# A nanobody against a strand surface ringed with charge

How does a binder grip a protein surface that is part grease and part charge? At this site, strands display valines and isoleucines, while lysine, arginine and acidic side chains lie among and around them. A binder must cover the nonpolar patches without stranding a charge or a backbone group that water would otherwise satisfy.

The target is a Clostridium protein, or perhaps one domain of it, listed under the name "No significant y".

Target sequence: MAKQNKETTEERKIVKETKYCEVFKAVSIIDDDYYSSIEKIKVKSKNRDEIRFALYKDTFKMERQFIPRSLDLTEKQLLELFGKAIEGKVFSEEFVNLLREKLNKT

Starting nanobody: QVQLVESGGGLVQAGDSLRLSCAASGRRLSSLTSGWFRQALGKEREFVAVINGLNGSTYYTDSVKGRFTISRDNAKNTVYLQMNSLKPEDTAVYYCARSLYDVPNSPLKESDVPYWGQGTQVTVSS

The predicted pose of the binder on its target:
């Protein structure tokens, strides 16, 4: 058994850190001066991974200024919420069909 | 209004070094994740290197690891690609890119890139 005989979870790089959380990954879309972002975070007080939905804005003073507040959920909570939204038809049928197509490409 | 301009390309010999620069105009681009792609004649454009806009970590395609270094100067809104030990296989048009895909240890895909430069030719003769 060589020095590498077990599957390892690679260390996660922190891309941004505040006193409340560590952020490991972020993706965004931009609309005018606003950034709508999904982020993988670790909440320090809970020592727990969550998914953050956050809003940022370009201002005269700063690019990507955080706009309080964010929505932070575990992946389990997020999945439960999406399931309820799909069943309750909060999303249009067109959106659900397009989302299904995106998921199939993974 | 928002532009990325590459410079520093040219004709060099195998084993030479070359440094590409990508200057951006526009306030929105100064802290974005930045990368380089290249396209050889008759081939699809391929990922080369990326520097994460949030923390500055880097990731490279395998064929350039150890030879190419991506870096940035946020004050100048400029990203660099230092290319050492150039090979004829590195001959391509090099494109700089800016992205909102802030995922470390991951290549960029073309679909992750809303902002592209015009490209600069690098030719490496044997």
């Amino acid at each position: 058994m060589a020095k590498q005989n077990k599957e390892t979870t690679e260390e996660r790089k922190i891309v941004k850190e505040t006193k409340y959380c560590e952020v490991f990954k972020a993706v965004s879309i931009i609309d005018d001066d606003y950034y709508s972002s999904i982020e993988k975070i670790k909440v320090k007080s809970k020592n727990r991974d969550e998914i953050r939905f956050a809003l940022y804005k370009d201002t005269f003073k700063m690019e990507r200024q955080f706009i309080p507040r964010s929505l932070d959920l575990t992946e389990k909570q997020l999945l439960e919420l999406f399931g309820k939204a799909i069943e309750g038809k909060v999303f249009s049928e067109e959106f659900v069909n397009l989302l299904r197509e995106k998921l199939n490409k993974t | 209004q928002v532009q990325l301009v590459e410079s520093g390309g040219g004709l060099v010999q195998a084993g030479d070094s070359l440094r590409l620069s990508c200057a951006a105009s526009g306030r929105r681009l100064s802290s974005l994740t930045s990368g380089w792609f290249r396209q050889a004649l008759g081939k699809e454009r391929e990922f080369v290197a990326v520097i994460n806009g949030l923390n500055g970590s880097t990731y490279y395609t395998d064929s350039v690891k150890g030879r190419f270094t991506i870096s940035r100067d946020n004050a100048k809104n400029t990203v660099y690609l230092q290319m050492n030990s150039l090979k004829p296989e590195d001959t391509a048009v090099y494109y700089c890119a800016r992205s909102l895909y802030d995922v470390p240890n991951s290549p960029l895909k073309e679909s992750d890139v809303p902002y592209w430069g015009q490209g600069t030719q690098v030719t490496v003769s044997s």

All structures and rankings here are computed, so a higher rank means a better predicted interface and not a measured gain in binding. Residues are numbered sequentially along each chain, without an antibody numbering scheme, and belong to the nanobody unless marked as the target's.

At the start, the CDR3 loop runs along target residues K25 to S28, CDR2 rests on target V15, and CDR1 faces target D33, D58 and E63. Each trial makes one or more swaps in the incumbent, the best design so far, and is judged against it.

## CDR1 and the neighbouring loops

L32 in CDR1 only grazes target R64. What happens with its isomer, in L32I? The design ranks far lower, and the model finds no convincing way to dock it. Isoleucine branches next to the backbone, so it may disturb the loop's shape, though so faint a contact explains little.

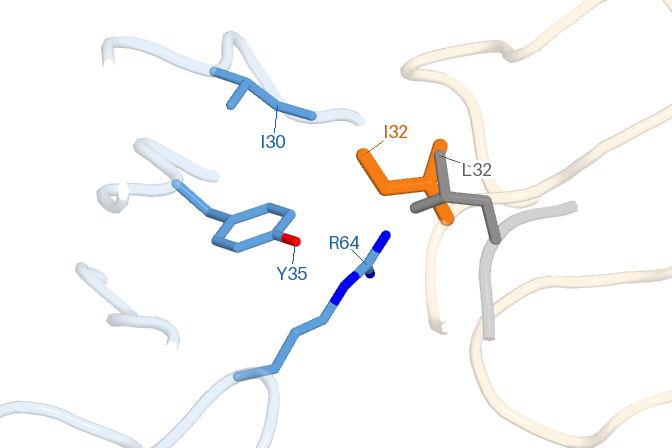
L32I near target I30, Y35 and R64, with the old side chain in gray, the new one in orange and target residues in blue. These views use one predicted model apiece and draw its polar contacts as dashes; only those that persist from model to model count as bonds in the text.

R28 brushes target E63, and L54 lies on target V15. L100 packs against target S28, I30 and Y35, while D102 forms a salt bridge with target R64; their backbones hydrogen-bond to target S28 and A26, respectively. How does R28G/L54I/L100I/D102H fare? It ranks far lower, with no dependable placement. Giving up the acid that pairs with target R64 is a plausible cost, but the swaps cannot be separated.

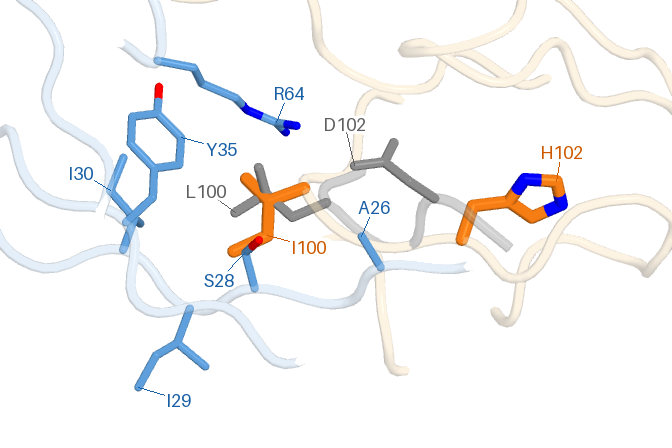
L100I and D102H, laid onto the earlier design's pose, with target A26, S28, I30, Y35 and R64.

What if R28, with its light touch on target E63, changes alone, in R28T? This too ranks far lower and leaves the docking uncertain. Arginine may offer a longer-range attraction to this acidic region, or help shape CDR1, and neither role would show as close contact.

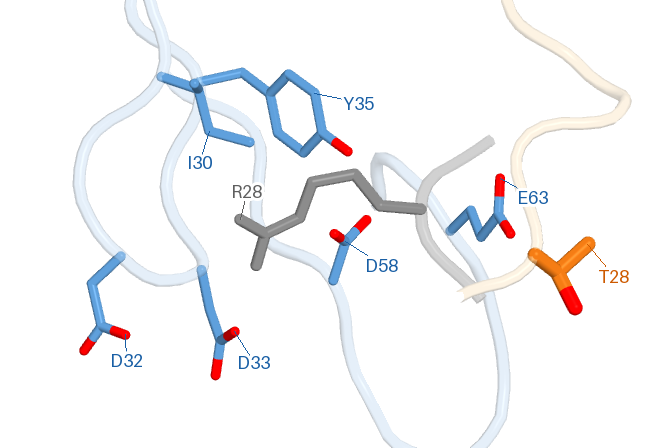
R28T, laid onto the earlier design's pose, with target D32, D33, D58 and E63.

S30 hydrogen-bonds to target E63, and N105 both hydrogen-bonds to and leans on target K13. Where does S30L/N105D land? It ranks higher and becomes the incumbent. L30 holds target E63 through a backbone hydrogen bond, while D105 keeps the packing and forms a salt bridge with target K13. The new charge pair is the likelier source of the gain, although the swaps arrive together.

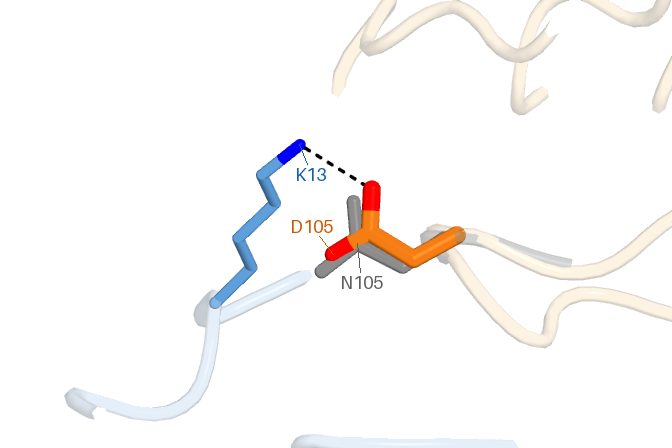
N105D beside target K13.

L29 reaches target E63 through a backbone hydrogen bond. What does L29D do? The variant ranks far below the incumbent, and no reliable complex emerges. Aspartate has the same backbone to offer, but its charge may repel the target's glutamate, and the loop may miss leucine's nonpolar bulk.

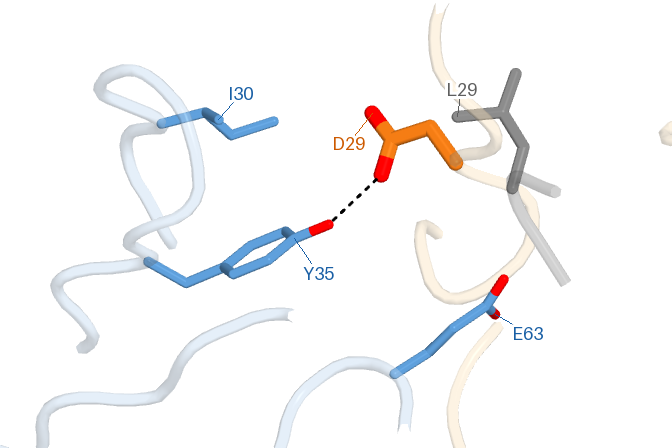
L29D with target I30, Y35 and E63.

R28 still skims target E63, and V103 in CDR3 rests against target K25. What comes of R28L/V103A? The rank is far lower, with the nanobody's position unresolved. Leucine removes a positive charge and alanine offers less surface to the lysine's carbon chain, so either or both could be responsible.

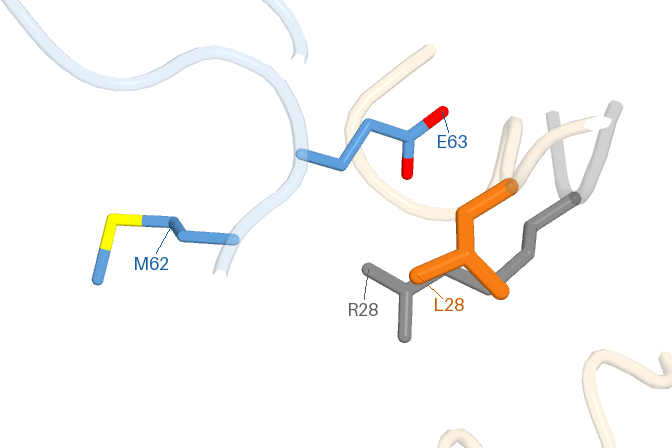
R28L near target M62 and E63.

## Packing across the strands

P104 sits against target K13 and V15. How does the longer, more flexible side chain of P104M compare? It ranks far lower, and the model cannot settle on a pose. Proline restricts its own backbone, so it probably holds this turn of CDR3 in a shape that suits the target.

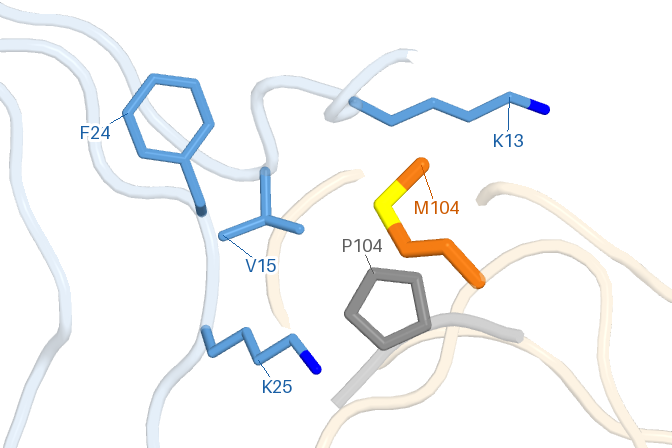
P104M with target K13, V15, F24 and K25.

L54 covers target V15, while R28 lies at the fringe of target E63. What about R28N/L54W? The pair ranks lower. N28 packs on target E63, and W54 spreads over target V15, K16, V23, A26, E39, Y56 and R64. Wider contact need not be better contact: the ring may shield charged groups from water, or the loss of R28 may outweigh any benefit. Still, a pose survives here without that arginine.

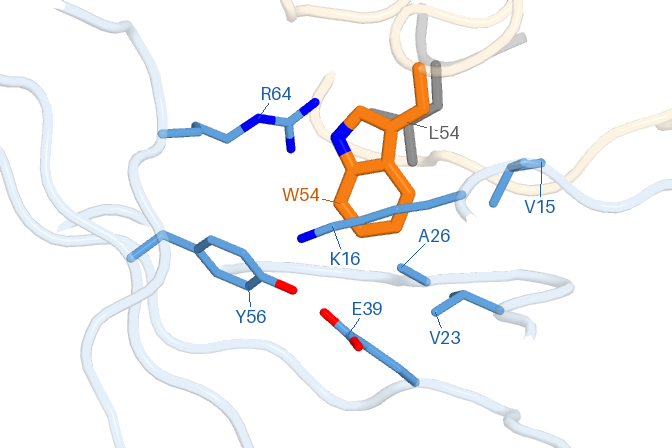
L54W among target V15, K16, V23, A26, E39, Y56 and R64.

L32 lightly meets target Y35 and R64, and Y115 just reaches target I30. N55 packs on target V15 and hydrogen-bonds to the backbone of target I14. L100 pairs with the backbone of target S28 and packs against it and target I29, I30 and Y35. How does L32G/N55H/L100R/Y115H compare?

It ranks lower, and the nanobody shifts. R100 now pairs with the backbone of target I30, G32 makes a backbone hydrogen bond to target Y35, and H115 has no lasting contact. H55 packs on target V15 and K25 and bonds to the backbone of target A26. S31 and R98 find new hydrogen bonds, but residues 29 to 31 lose their backbone bonds to target E63. The new arrangement apparently fails to repay what is lost.

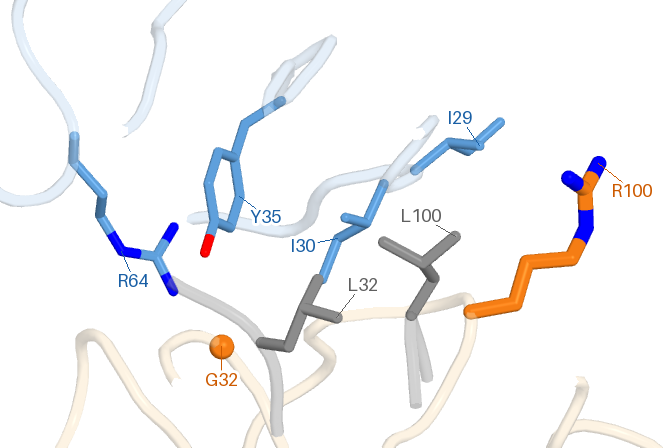
L100R and L32G with target I29, I30, Y35 and R64, the old binder laid onto the new pose.

What happens when L100, nestled against target S28, I29, I30 and Y35, is the only residue changed, in L100Q? The result ranks far lower and has no trustworthy pose. Glutamine is similar in size, but its polar amide is probably a poor partner for this largely nonpolar patch.

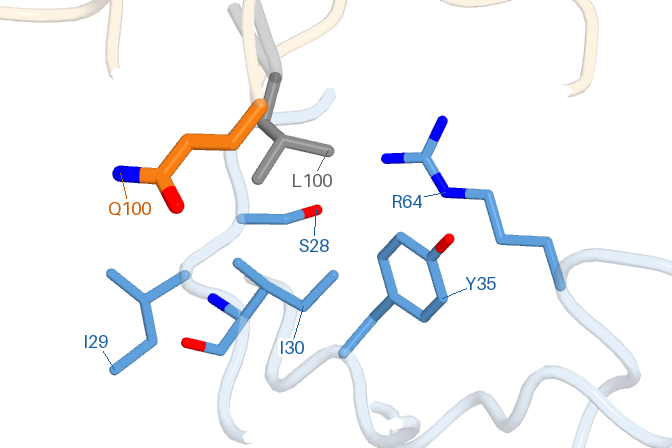
L100Q, laid onto the earlier design's pose, with target S28, I29, I30 and Y35.

And if the same leucine, on the same patch, becomes aromatic, in L100F? This ranks lower, a milder fall than with glutamine. F100 keeps the backbone bond and packs on target S28, I30 and Y35, but no longer on target I29. The patch seems to prefer a nonpolar side chain, and leucine's shape to a flat ring.

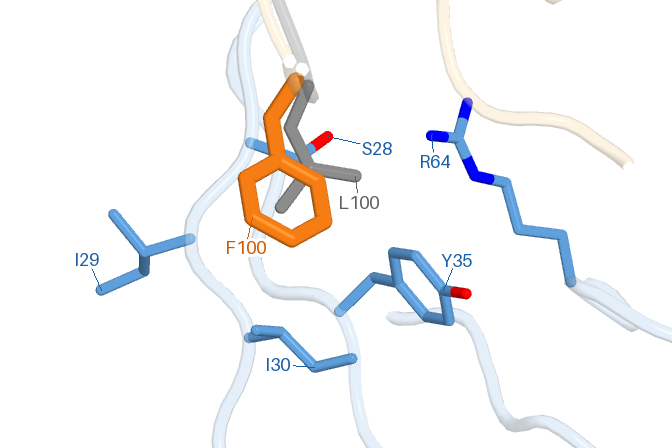
L100F with target S28, I29, I30 and Y35.

## Around the target's charged side chains

L30 has a backbone hydrogen bond to target E63, Y101 lies on target V27, V103 lies on target K25, and D112 has no regular partner. What is the effect of L30N/Y101F/V103L/D112Q? It ranks higher, and all these swaps pass into the new incumbent.

N30 keeps the backbone bond and adds packing and further hydrogen bonding with target E63, as suits an amide beside a carboxylate. F101 and L103 keep their predecessors' partners, and Q112 stays clear of the target. Elsewhere, R28 gains a salt bridge with target E63 and L32 packs on target Y35, while L29 loses its backbone bond. A better fit around the glutamate may explain the gain, but no swap is tested alone.

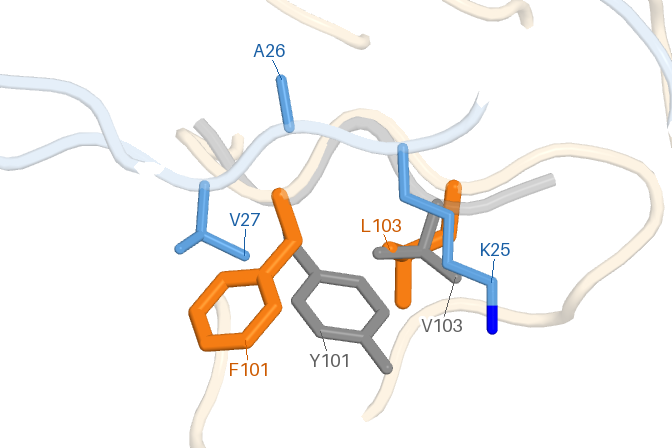
V103L and Y101F along target K25, A26 and V27.

S31 makes backbone hydrogen bonds to target E63 and R64 and packs on the latter. What follows from removing its hydroxyl, in S31A? The design ranks lower. A31 keeps the same contacts, so they do not explain the drop; the hydroxyl may support the loop or suit its polar surroundings.

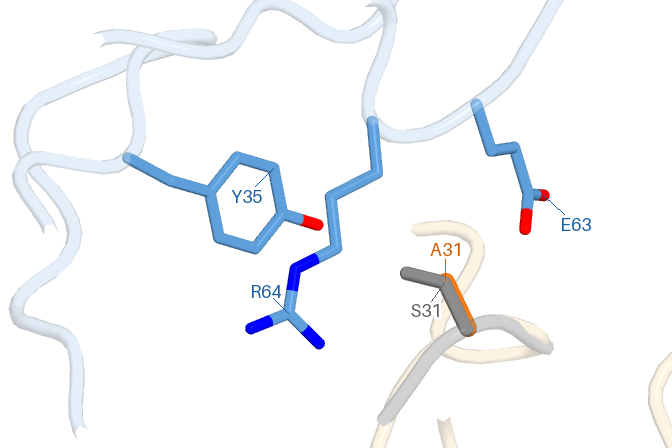
S31A with target Y35, E63 and R64.

D105 packs on target K13 and pairs with its charge. How does a ring do there, in D105Y? It ranks below the incumbent. Y105 still packs on the lysine, but the salt bridge is gone. This single swap supports the idea that the acid contributed to the earlier gain from S30L/N105D.

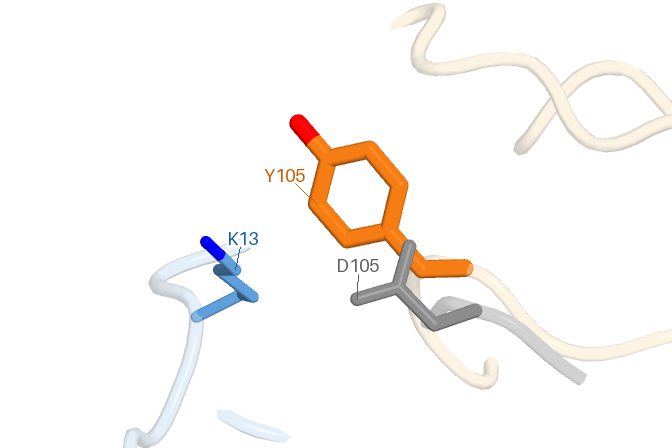
D105Y beside target K13.

## The base of CDR3 and the flanking loops

P114, near the end of CDR3, makes no persistent contact with the target. What does P114D bring? It ranks higher and takes over as the incumbent. D114 does not engage the target either, and L32 loses its packing on target Y35. The contacts leave the gain unexplained, though a change in loop flexibility or overall charge is possible.

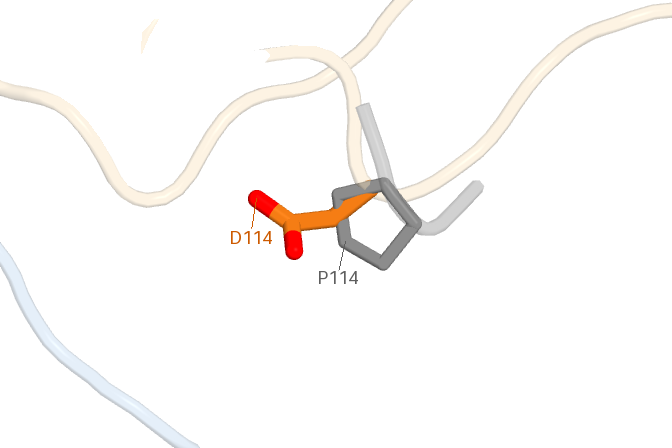
P114D, with no target residue close enough to be drawn.

L32 grazes target Y35 and R64, L103 packs on target K25, and Y115 skims target I30. D102 packs and backbone-pairs with target A26 and forms its salt bridge with target R64. Where does L32Y/D102L/L103V/Y115F fall?

It ranks far lower. Y32 packs on target Y35, V103 still meets target K25, and F115 has no stable contact. L102 keeps its hold on target A26 but cannot pair with the charge of target R64. S31 also loses its backbone bond to that arginine, and R27 its packing on target I30. The lost bonds to target R64 are a likely cause, though not an isolated one.

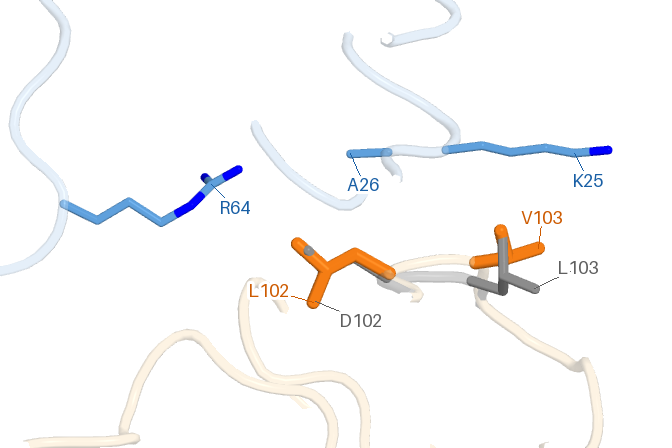
D102L and L103V with target K25, A26 and R64.

L54 rests on target V15, and Y115 is at the margin of target I30. What happens when both shrink, in L54A/Y115G? The variant ranks far lower. A54 still touches target V15, G115 makes no consistent contact, and N30 loses its backbone bond to target E63. Thinner cover on the valine or a looser CDR3 base could each contribute.

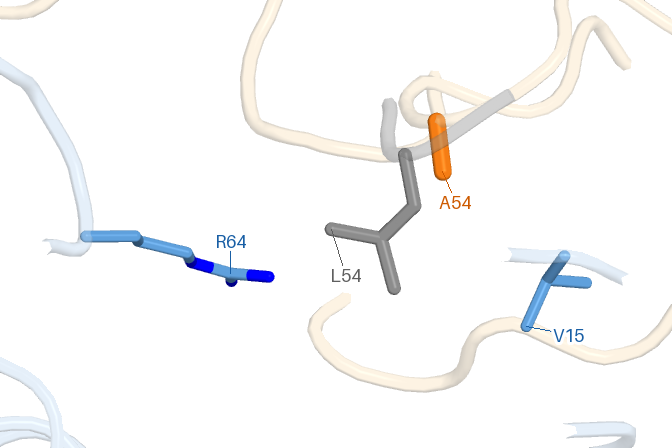
L54A with target V15 and R64.

L29 now only brushes target E63, while N55 bonds to the backbone of target I14 and packs on target V15. How does L29V/N55D turn out? It ranks lower. V29 remains a marginal contact, and L32 regains target Y35. D55 stays on target V15 but trades its hydrogen bond for a salt bridge with target K13, which D105 then no longer touches. The acids appear to compete for one lysine, although L29V may share the blame.

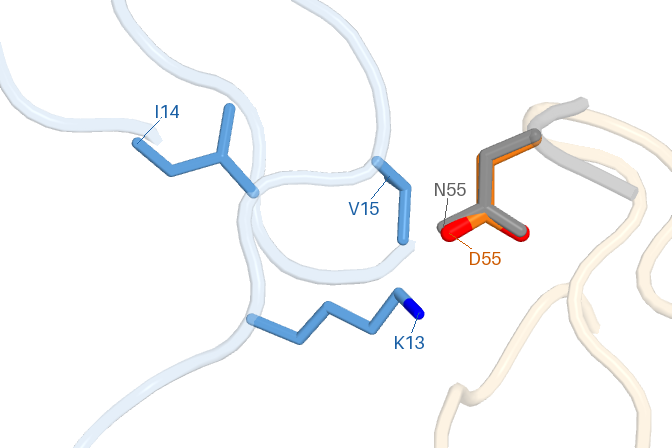
N55D with target K13, I14 and V15.

## What this target wants

The best design overall is the incumbent produced by P114D. It carries S30N/Y101F/V103L/N105D/D112Q/P114D relative to the start, ranks far higher, and has a confidently predicted interface.

Final nanobody: QVQLVESGGGLVQAGDSLRLSCAASGRRLNSLTSGWFRQALGKEREFVAVINGLNGSTYYTDSVKGRFTISRDNAKNTVYLQMNSLKPEDTAVYYCARSLFDLPDSPLKESQVDYWGQGTQVTVSS

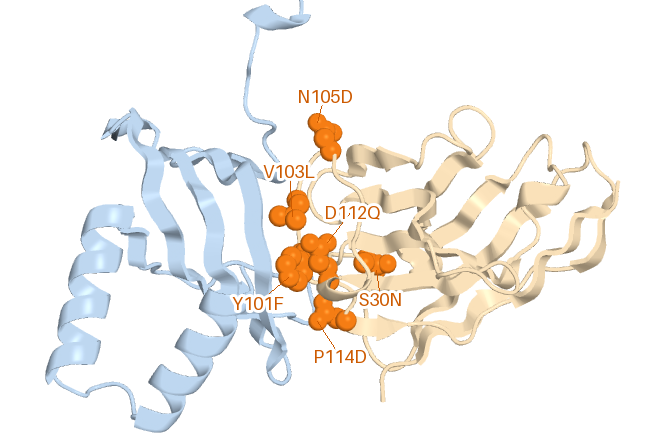
The whole final complex, with the target in pale blue, the binder in pale orange and side chains that differ from the start as orange spheres.

The predictions favor a CDR3 that pairs with the target's strand through the backbones of residues 100 and 102. They favor leucine at 100 against target I29, I30 and Y35, and proline at 104 against target K13 and V15. Between them, an aromatic ring at 101 covers target V27 and an aliphatic side chain at 103 lies on target K25. Aspartate at 105 suits target K13, and aspartate at 102 suits target R64, though that position is only varied alongside others.

In CDR1, the favored design keeps R27, which pairs with target D58 and is never varied. R28, N30 and S31 gather around target E63 and R64, and leucines stay at 29 and 32. In CDR2, it keeps leucine at 54 and a neutral amide at 55 over target V15. Aspartate is preferred to proline at 114, for reasons the contacts do not reveal.

The predictions argue against a polar side chain at 100, an acid at 29 and, more tentatively, a second acid competing for target K13. They also warn against treating a lightly touching residue as free to change, since both R28T and L32I leave the model without a convincing complex.